# Reading a minibinder interface, one substitution at a time

The starting design is a 65-residue minibinder that lays two helices against the strands of its target, while an acidic loop reaches toward several target lysines. That target is a putative ATP-dependent zinc protease domain-containing protein from Bacteroidota.

Target sequence: MPKKTIGRIDKADFPTLDLFGIDIKIDTGAYTSSIHCHKVLVDNDELVCLFYDEGHPYYNGKEIRFKEYTFAKVKSSNGVVQKRYKVKTTIVLFEKEYSISLTLSTREDMKYPILIGRKFLTKKFIVDVTQKDVSFNNKK

Starting design: MSYSNYSEQEMDDLEKYLARAMLASPGFSPAAKRRLFRMMNAYMREQVRRGKMDPEDLGPDDDDQ

Predicted complex (target, then binder):
Amino acid sequence: MPKKTIGRIDKADFPTLDLFGIDIKIDTGAYTSSIHCHKVLVDNDELVCLFYDEGHPYYNGKEIRFKEYTFAKVKSSNGVVQKRYKVKTTIVLFEKEYSISLTLSTREDMKYPILIGRKFLTKKFIVDVTQKDVSFNNKK
Amino acid sequence: MSYSNYSEQEMDDLEKYLARAMLASPGFSPAAKRRLFRMMNAYMREQVRRGKMDPEDLGPDDDDQ
Repeated sequence: MPKKTIGRIDKADFPTLDLFGIDIKIDTGAYTSSIHCHKVLVDNDELVCLFYDEGHPYYNGKEIRFKEYTFAKVKSSNGVVQKRYKVKTTIVLFEKEYSISLTLSTREDMKYPILIGRKFLTKKFIVDVTQKDVSFNNKK
Repeated sequence: MSYSNYSEQEMDDLEKYLARAMLASPGFSPAAKRRLFRMMNAYMREQVRRGKMDPEDLGPDDDDQ
């Protein structure tokens, strides 16, 4: 199968996280994909991402819970290595389900709460930075 | 430190302990933070050896940080 072209931004579904039509940004400068959390905590042995804080305009108390998680070291933009939690989940793009790993990031960028890195893109997609919403616009 | 003798269940229990410890770590003494980071590095190295973790996730050796 030829690789599909994906633009610089899109919208995707994460059905097991109960997130639909979520803004994503394609970030070829990052190896591992990430999800932005206002706060991360552990509750009943589950890792919990608090997606919006109470003062955010879109606050809705959304909690995203992960029963299984692990760790990754990631390099920040200033070269500092950080340890983050990492989870596996399913993303839907181009009407197809893909497995994806996401690190939990507390650095704020709520415009694009999901950043898609090279690990996910490799051997699946060609990135065309002049396009956007290619998957979203192809929905039937 | 090596976790090569841990069962799969012991590795799962260790992972849960490390997750809680990482959240609590801003309040740790410097020595406790260093011990936690060494434990996390050893855990990650073993999971890479077991084929359960991407080697790219291991990152640089920072046991001395």

Both binder helices touch the target's Phe71 and Lys83, and the loop forms salt bridges with target Lys73, Lys83, Lys86 and Lys119. Each step makes one substitution in the working design, the best binder so far. All structures and changes in binding described here are predictions, not measurements.

## 1. Glu56Asp

In the binder's loop, Glu56 rests against target Tyr31. Shortening it to aspartate leaves predicted affinity about the same. Asp56 keeps the contact and adds a hydrogen bond to the tyrosine, apparently for little net benefit, so Glu56 stays.

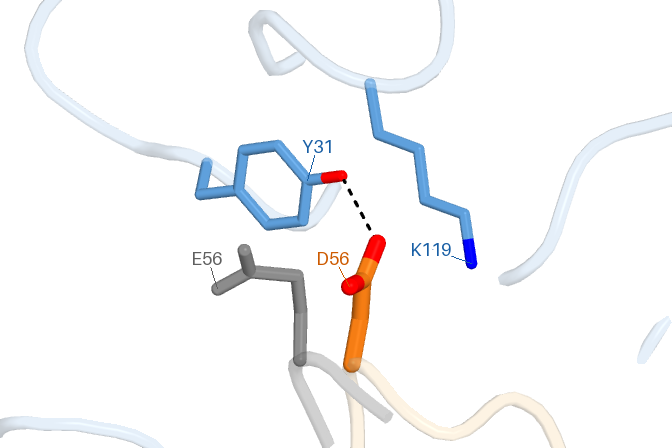
Glu56Asp near target Tyr31 and Lys119, with the old side chain gray, the new one orange and target residues blue. In every panel, a dashed line is a polar contact in that particular model; some don't hold up in repeat predictions, and the text doesn't count them.

## 2. Met22Phe

Met22, on the binder's first helix, touches target Phe71, Lys83 and Tyr85. The phenylalanine variant scores above the start and becomes the working design. The ring keeps those partners and also reaches target Arg84, perhaps because its broad, rigid face covers more of the strand.

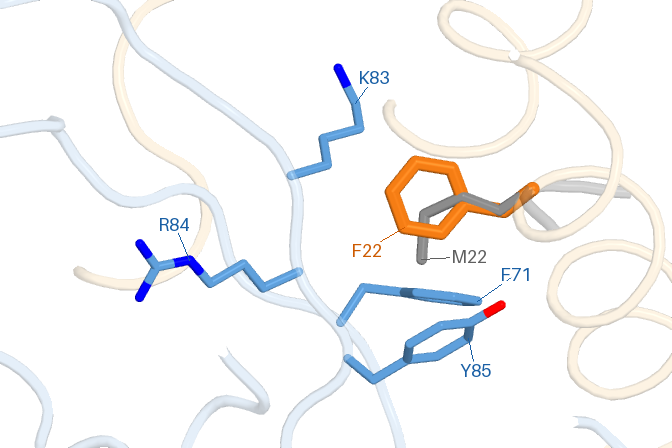
Met22Phe among target Phe71, Lys83, Arg84 and Tyr85.

## 3. Leu23Met

Next along the helix, Leu23 lies against target Leu41 and Val42, with a backbone hydrogen bond to target Tyr85. Predicted affinity is higher with methionine, which is carried forward. The partners are unchanged and do not explain the gain, though a flexible chain may fit this hydrophobic patch more comfortably.

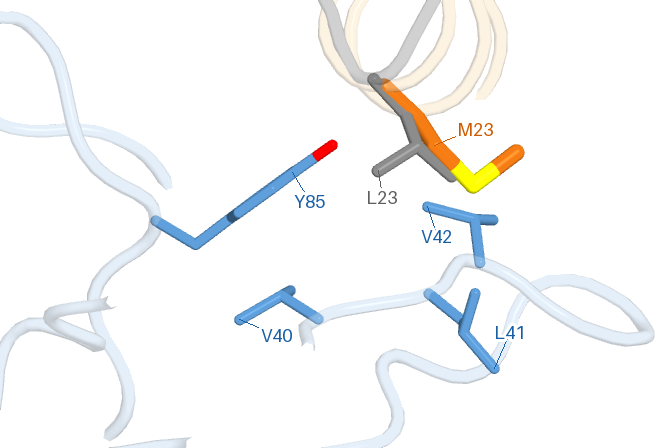
Leu23Met beside target Val40, Leu41, Val42 and Tyr85.

## 4. Leu58His

The binder's Leu58 hydrogen-bonds to target Lys73 through its backbone. With histidine here, the design scores far below the working design. The variant cannot be placed reliably on the target, so the cause is uncertain.

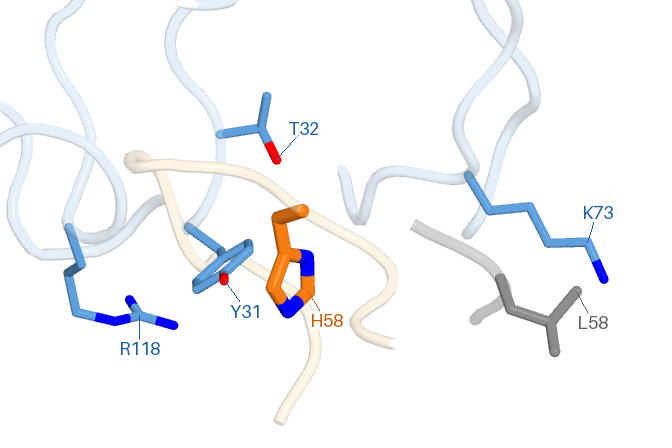
Leu58His laid onto the earlier pose, near target Tyr31, Thr32, Lys73 and Arg118.

## 5. Leu58Gln

Glutamine now replaces the same leucine, whose link to target Lys73 runs through the backbone. Predicted affinity is much lower. The hydrogen bond survives, so the contacts offer no explanation. Both replacements are more polar than leucine, whose hydrophobic side chain may help shape the loop.

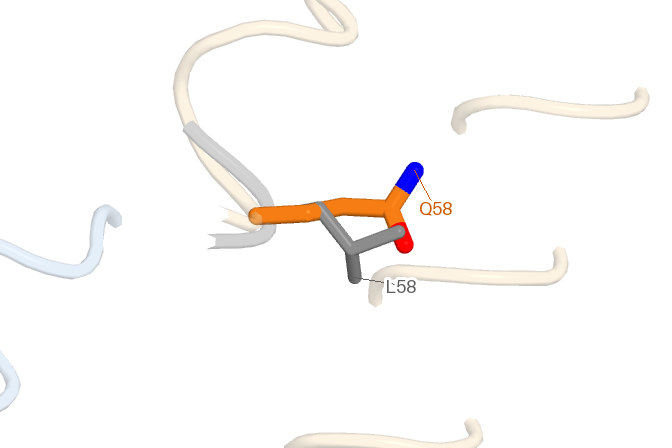
Leu58Gln, with no target residue close enough to draw.

## 6. Met40Trp

From the binder's second helix, Met40 contacts target Phe71 and Lys83. Tryptophan scores far below methionine. No dependable binding arrangement emerges, possibly because the double ring is too bulky for this space.

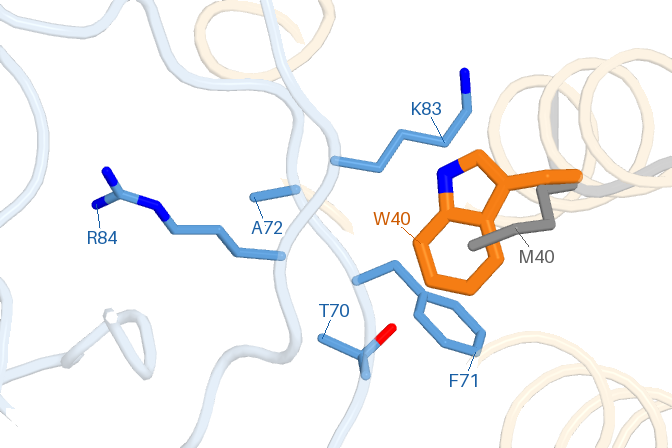
Met40Trp overlaid on the earlier pose, with target Phe71, Lys83 and their neighbors.

## 7. Phe22Leu

In the working design, Phe22 touches target Lys83, Arg84 and Tyr85. Leucine scores about level with it, so phenylalanine stays. Leu22 trades target Arg84 for Phe71, which binder Glu15 now also contacts. Elsewhere, binder Asn41, Pro60 and Asp62 lose their respective links to target Lys73, Val81 and Lys83. An aromatic ring seems optional at this position.

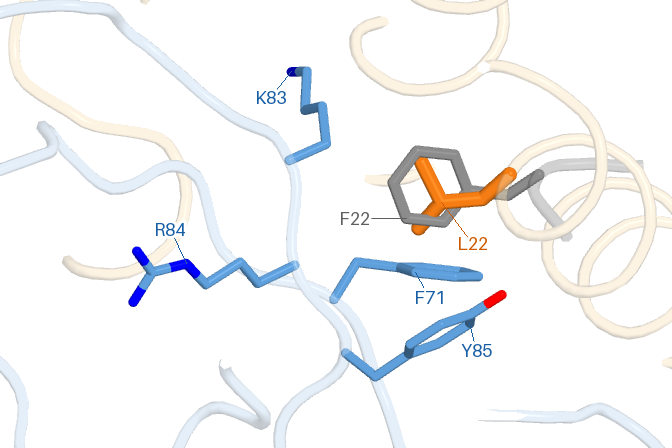
Phe22Leu against target Phe71, Lys83, Arg84 and Tyr85.

## 8. Met53Val

Met53 reaches from the binder's loop to target Thr70. Swapping in valine gives far lower predicted affinity, and the binder's position becomes uncertain. A short, branched side chain may lack the reach or may alter the loop's shape.

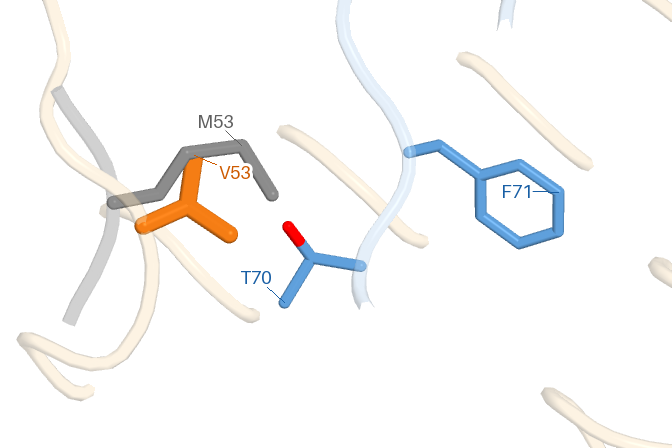
Met53Val near target Thr70 and Phe71.

## 9. Met40Arg

Arginine takes the place of binder Met40, which lies against target Phe71 and Lys83. The variant scores far below the working design and has no trustworthy placement. A positive charge beside the lysine is probably unwelcome. Together with tryptophan, this suggests a site suited to a slim, nonpolar chain.

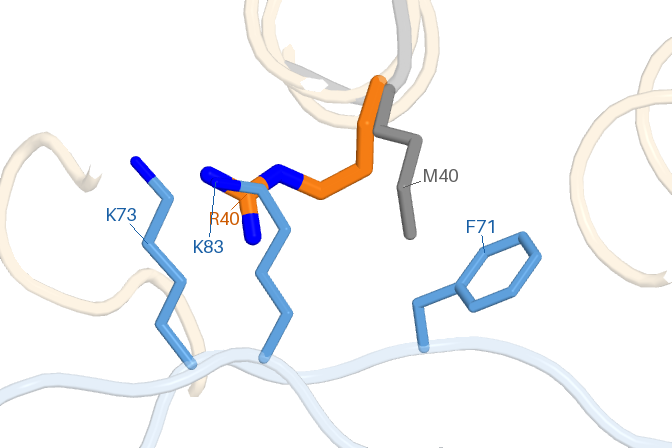
Met40Arg laid onto the earlier pose, beside target Phe71, Lys73 and Lys83.

## 10. Asp57Ala

The binder's Asp57 touches target Ala72, forms a salt bridge with target Lys86 and pairs backbone to backbone with target Lys73. Predicted affinity is much lower with alanine. The complex is too uncertain to read, but alanine cannot form the salt bridge, which likely anchors the loop.

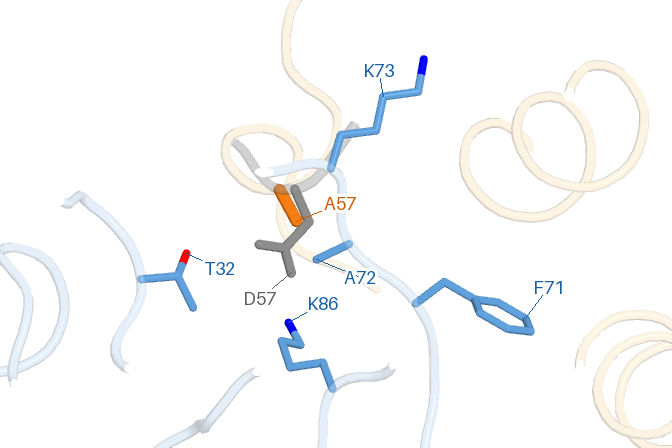
Asp57Ala superimposed on the earlier pose, near target Ala72, Lys73 and Lys86.

## 11. Phe37Ile

On the binder's second helix, Phe37 leans on target Lys83. Isoleucine scores below phenylalanine and only grazes the lysine. The flat ring presumably offers more surface to the hydrocarbon part of that long side chain.

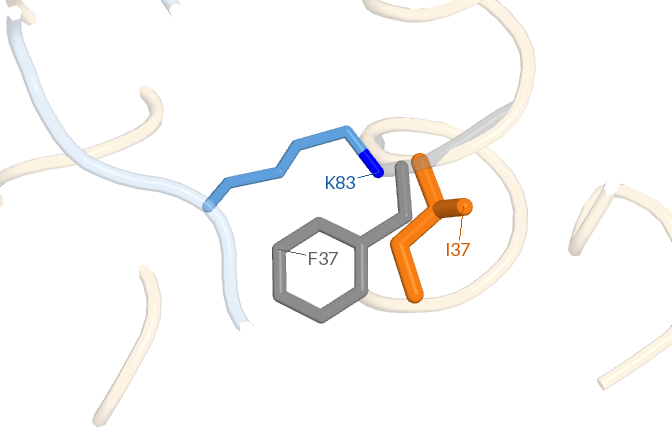
Phe37Ile next to target Lys83.

## 12. Phe22Ile

Isoleucine is tried in place of binder Phe22, which covers target Lys83, Arg84 and Tyr85. Predicted affinity is far lower, and no clear binding mode remains. Since leucine is tolerated, shape is the likely problem: isoleucine branches right beside the backbone, which can hinder packing in a helix.

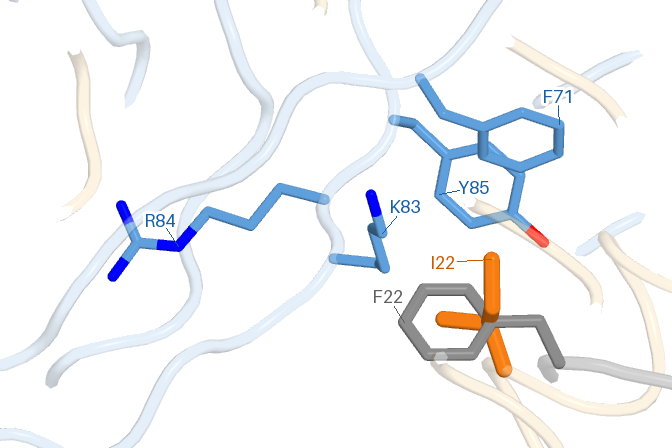
Phe22Ile with target Phe71, Lys83, Arg84 and Tyr85.

## 13. Leu18Tyr

Leu18, on the binder's first helix, meets target Phe71. Tyrosine leaves predicted affinity essentially unchanged and is not kept. It meets the same ring, suggesting some freedom in side-chain size, although binder Met53 loses contact with target Thr70 and binder Asp62 loses its salt bridge to target Lys83.

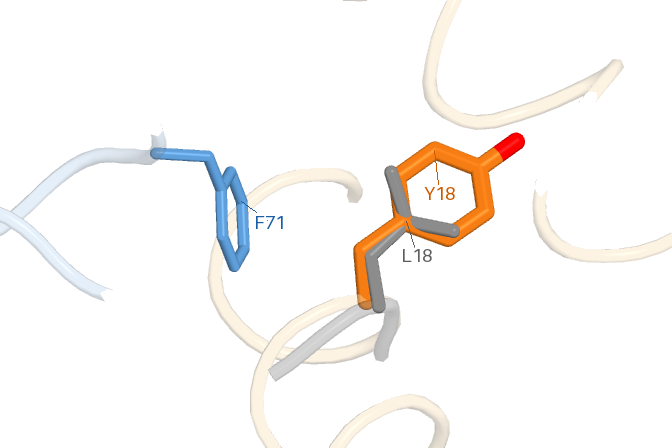
Leu18Tyr beside target Phe71.

## 14. Glu56Leu

Leucine replaces binder Glu56, the loop residue resting on target Tyr31. This variant scores below the working design. The tyrosine contact persists, but binder Asp62 no longer pairs with target Lys83. That bridge also disappears in neutral steps, so lost negative charge, which aspartate preserves at position 56, is a likelier cause.

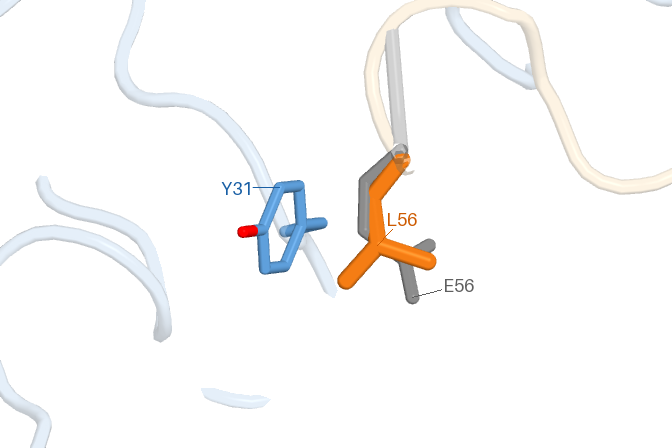
Glu56Leu against target Tyr31.

## 15. Pro60Val

The binder's Pro60 touches target Val81 and makes a backbone hydrogen bond to target Lys73. With valine, predicted affinity is lower. Val60 loses both contacts and merely brushes target Lys75. Binder Asn41 also lets go of target Lys73, and binder Asp62 of target Lys73 and Lys83. Proline's rigidity may keep this stretch aligned.

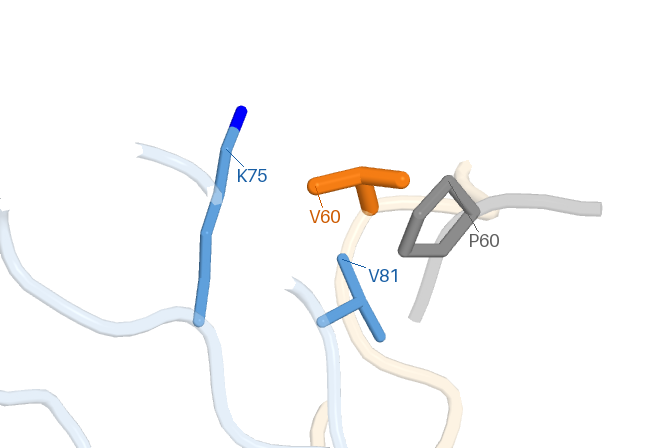
Pro60Val near target Lys75 and Val81.

## 16. Phe22Asp

Aspartate replaces the binder's Phe22 ring, next to target Lys83, Arg84 and Tyr85. The result scores far below the working design, with no convincing fit to the target. Despite the positive charges nearby, this spot appears to need nonpolar packing, and burying a carboxylate is generally costly.

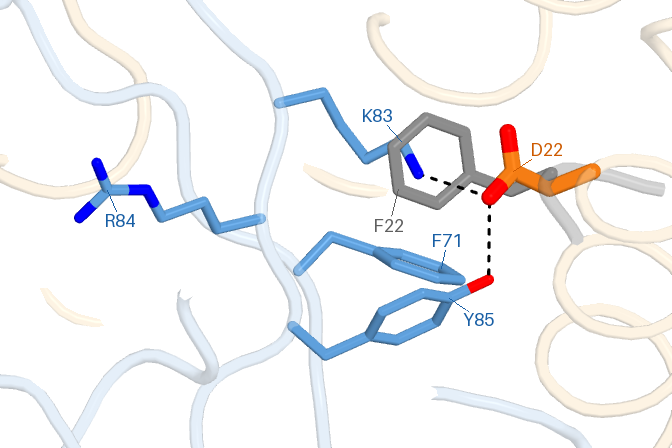
Phe22Asp among target Phe71, Lys83, Arg84 and Tyr85.

## 17. Asp54Gly

In the binder's loop, Asp54 hydrogen-bonds to target Tyr31 and forms a salt bridge with target Lys119. Glycine makes predicted affinity much lower and leaves the binder's placement in doubt. Removing the side chain rules out the salt bridge and probably loosens the loop too.

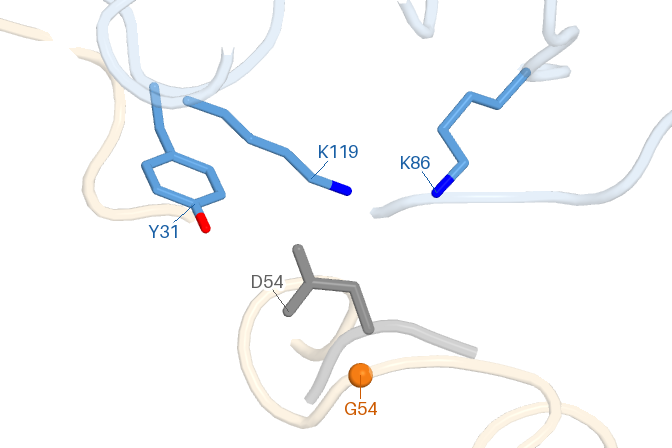
Asp54Gly overlaid on the earlier pose, with target Tyr31, Lys86 and Lys119.

## 18. Glu15Arg

Glu15, on the binder's first helix, only skims target Tyr69, Thr70 and Phe71. The arginine variant scores far above the working design and replaces it. Arg15 lies against Tyr69 and hydrogen-bonds to it, a plausible source of the gain, since arginine's flat, charged tip suits aromatic rings. Meanwhile, binder Pro60 loses its hydrogen bond to target Lys73, and binder Asp62 its salt bridge to target Lys83.

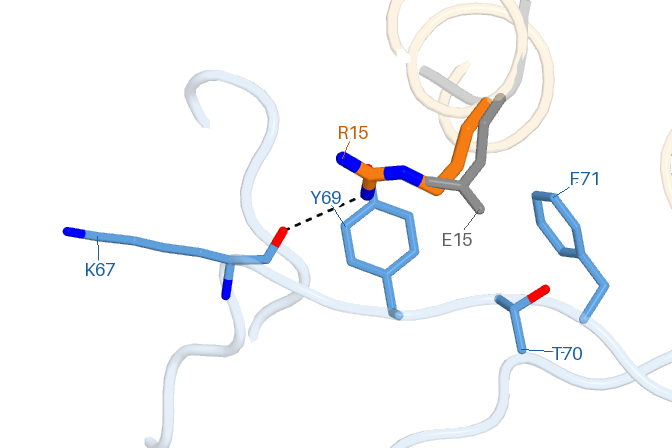
Glu15Arg near target Lys67, Tyr69, Thr70 and Phe71.

## What this target wants from a binder

The best design of the series is Met22Phe/Leu23Met/Glu15Arg. Its predicted affinity is far higher than the start's, and its interface is modelled with confidence.

Final design: MSYSNYSEQEMDDLRKYLARAFMASPGFSPAAKRRLFRMMNAYMREQVRRGKMDPEDLGPDDDDQ

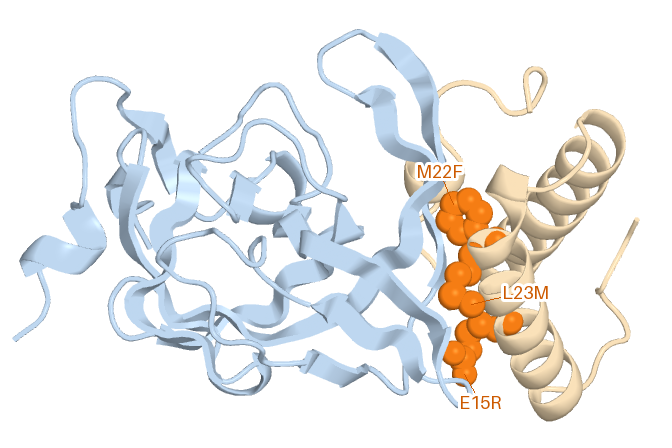
The final complex, with the target pale blue, the binder pale orange and side chains that differ from the start as orange spheres.

On the binder's first helix, the predictions favor arginine at position 15 to engage target Tyr69, and methionine at 23 against target Leu41 and Val42. Position 22 takes phenylalanine or leucine, while isoleucine and aspartate are best avoided. Position 18 accepts leucine or tyrosine against target Phe71.

On the second helix, they favor phenylalanine over isoleucine at 37, beside target Lys83. At 40, which meets target Phe71 and Lys83, slender methionine is strongly preferred to bulky tryptophan or charged arginine.

In the loop, they favor aspartates at 54 and 57, facing target Lys119 and Lys86, and either acidic residue at 56. Binder Met53, Leu58 and Pro60 score above every replacement tried, possibly because they hold the loop in shape. Overall, the predictions reward well-fitted nonpolar side chains on the target's strands and an acidic loop beside its lysines, and they penalize stripping that loop of its charges.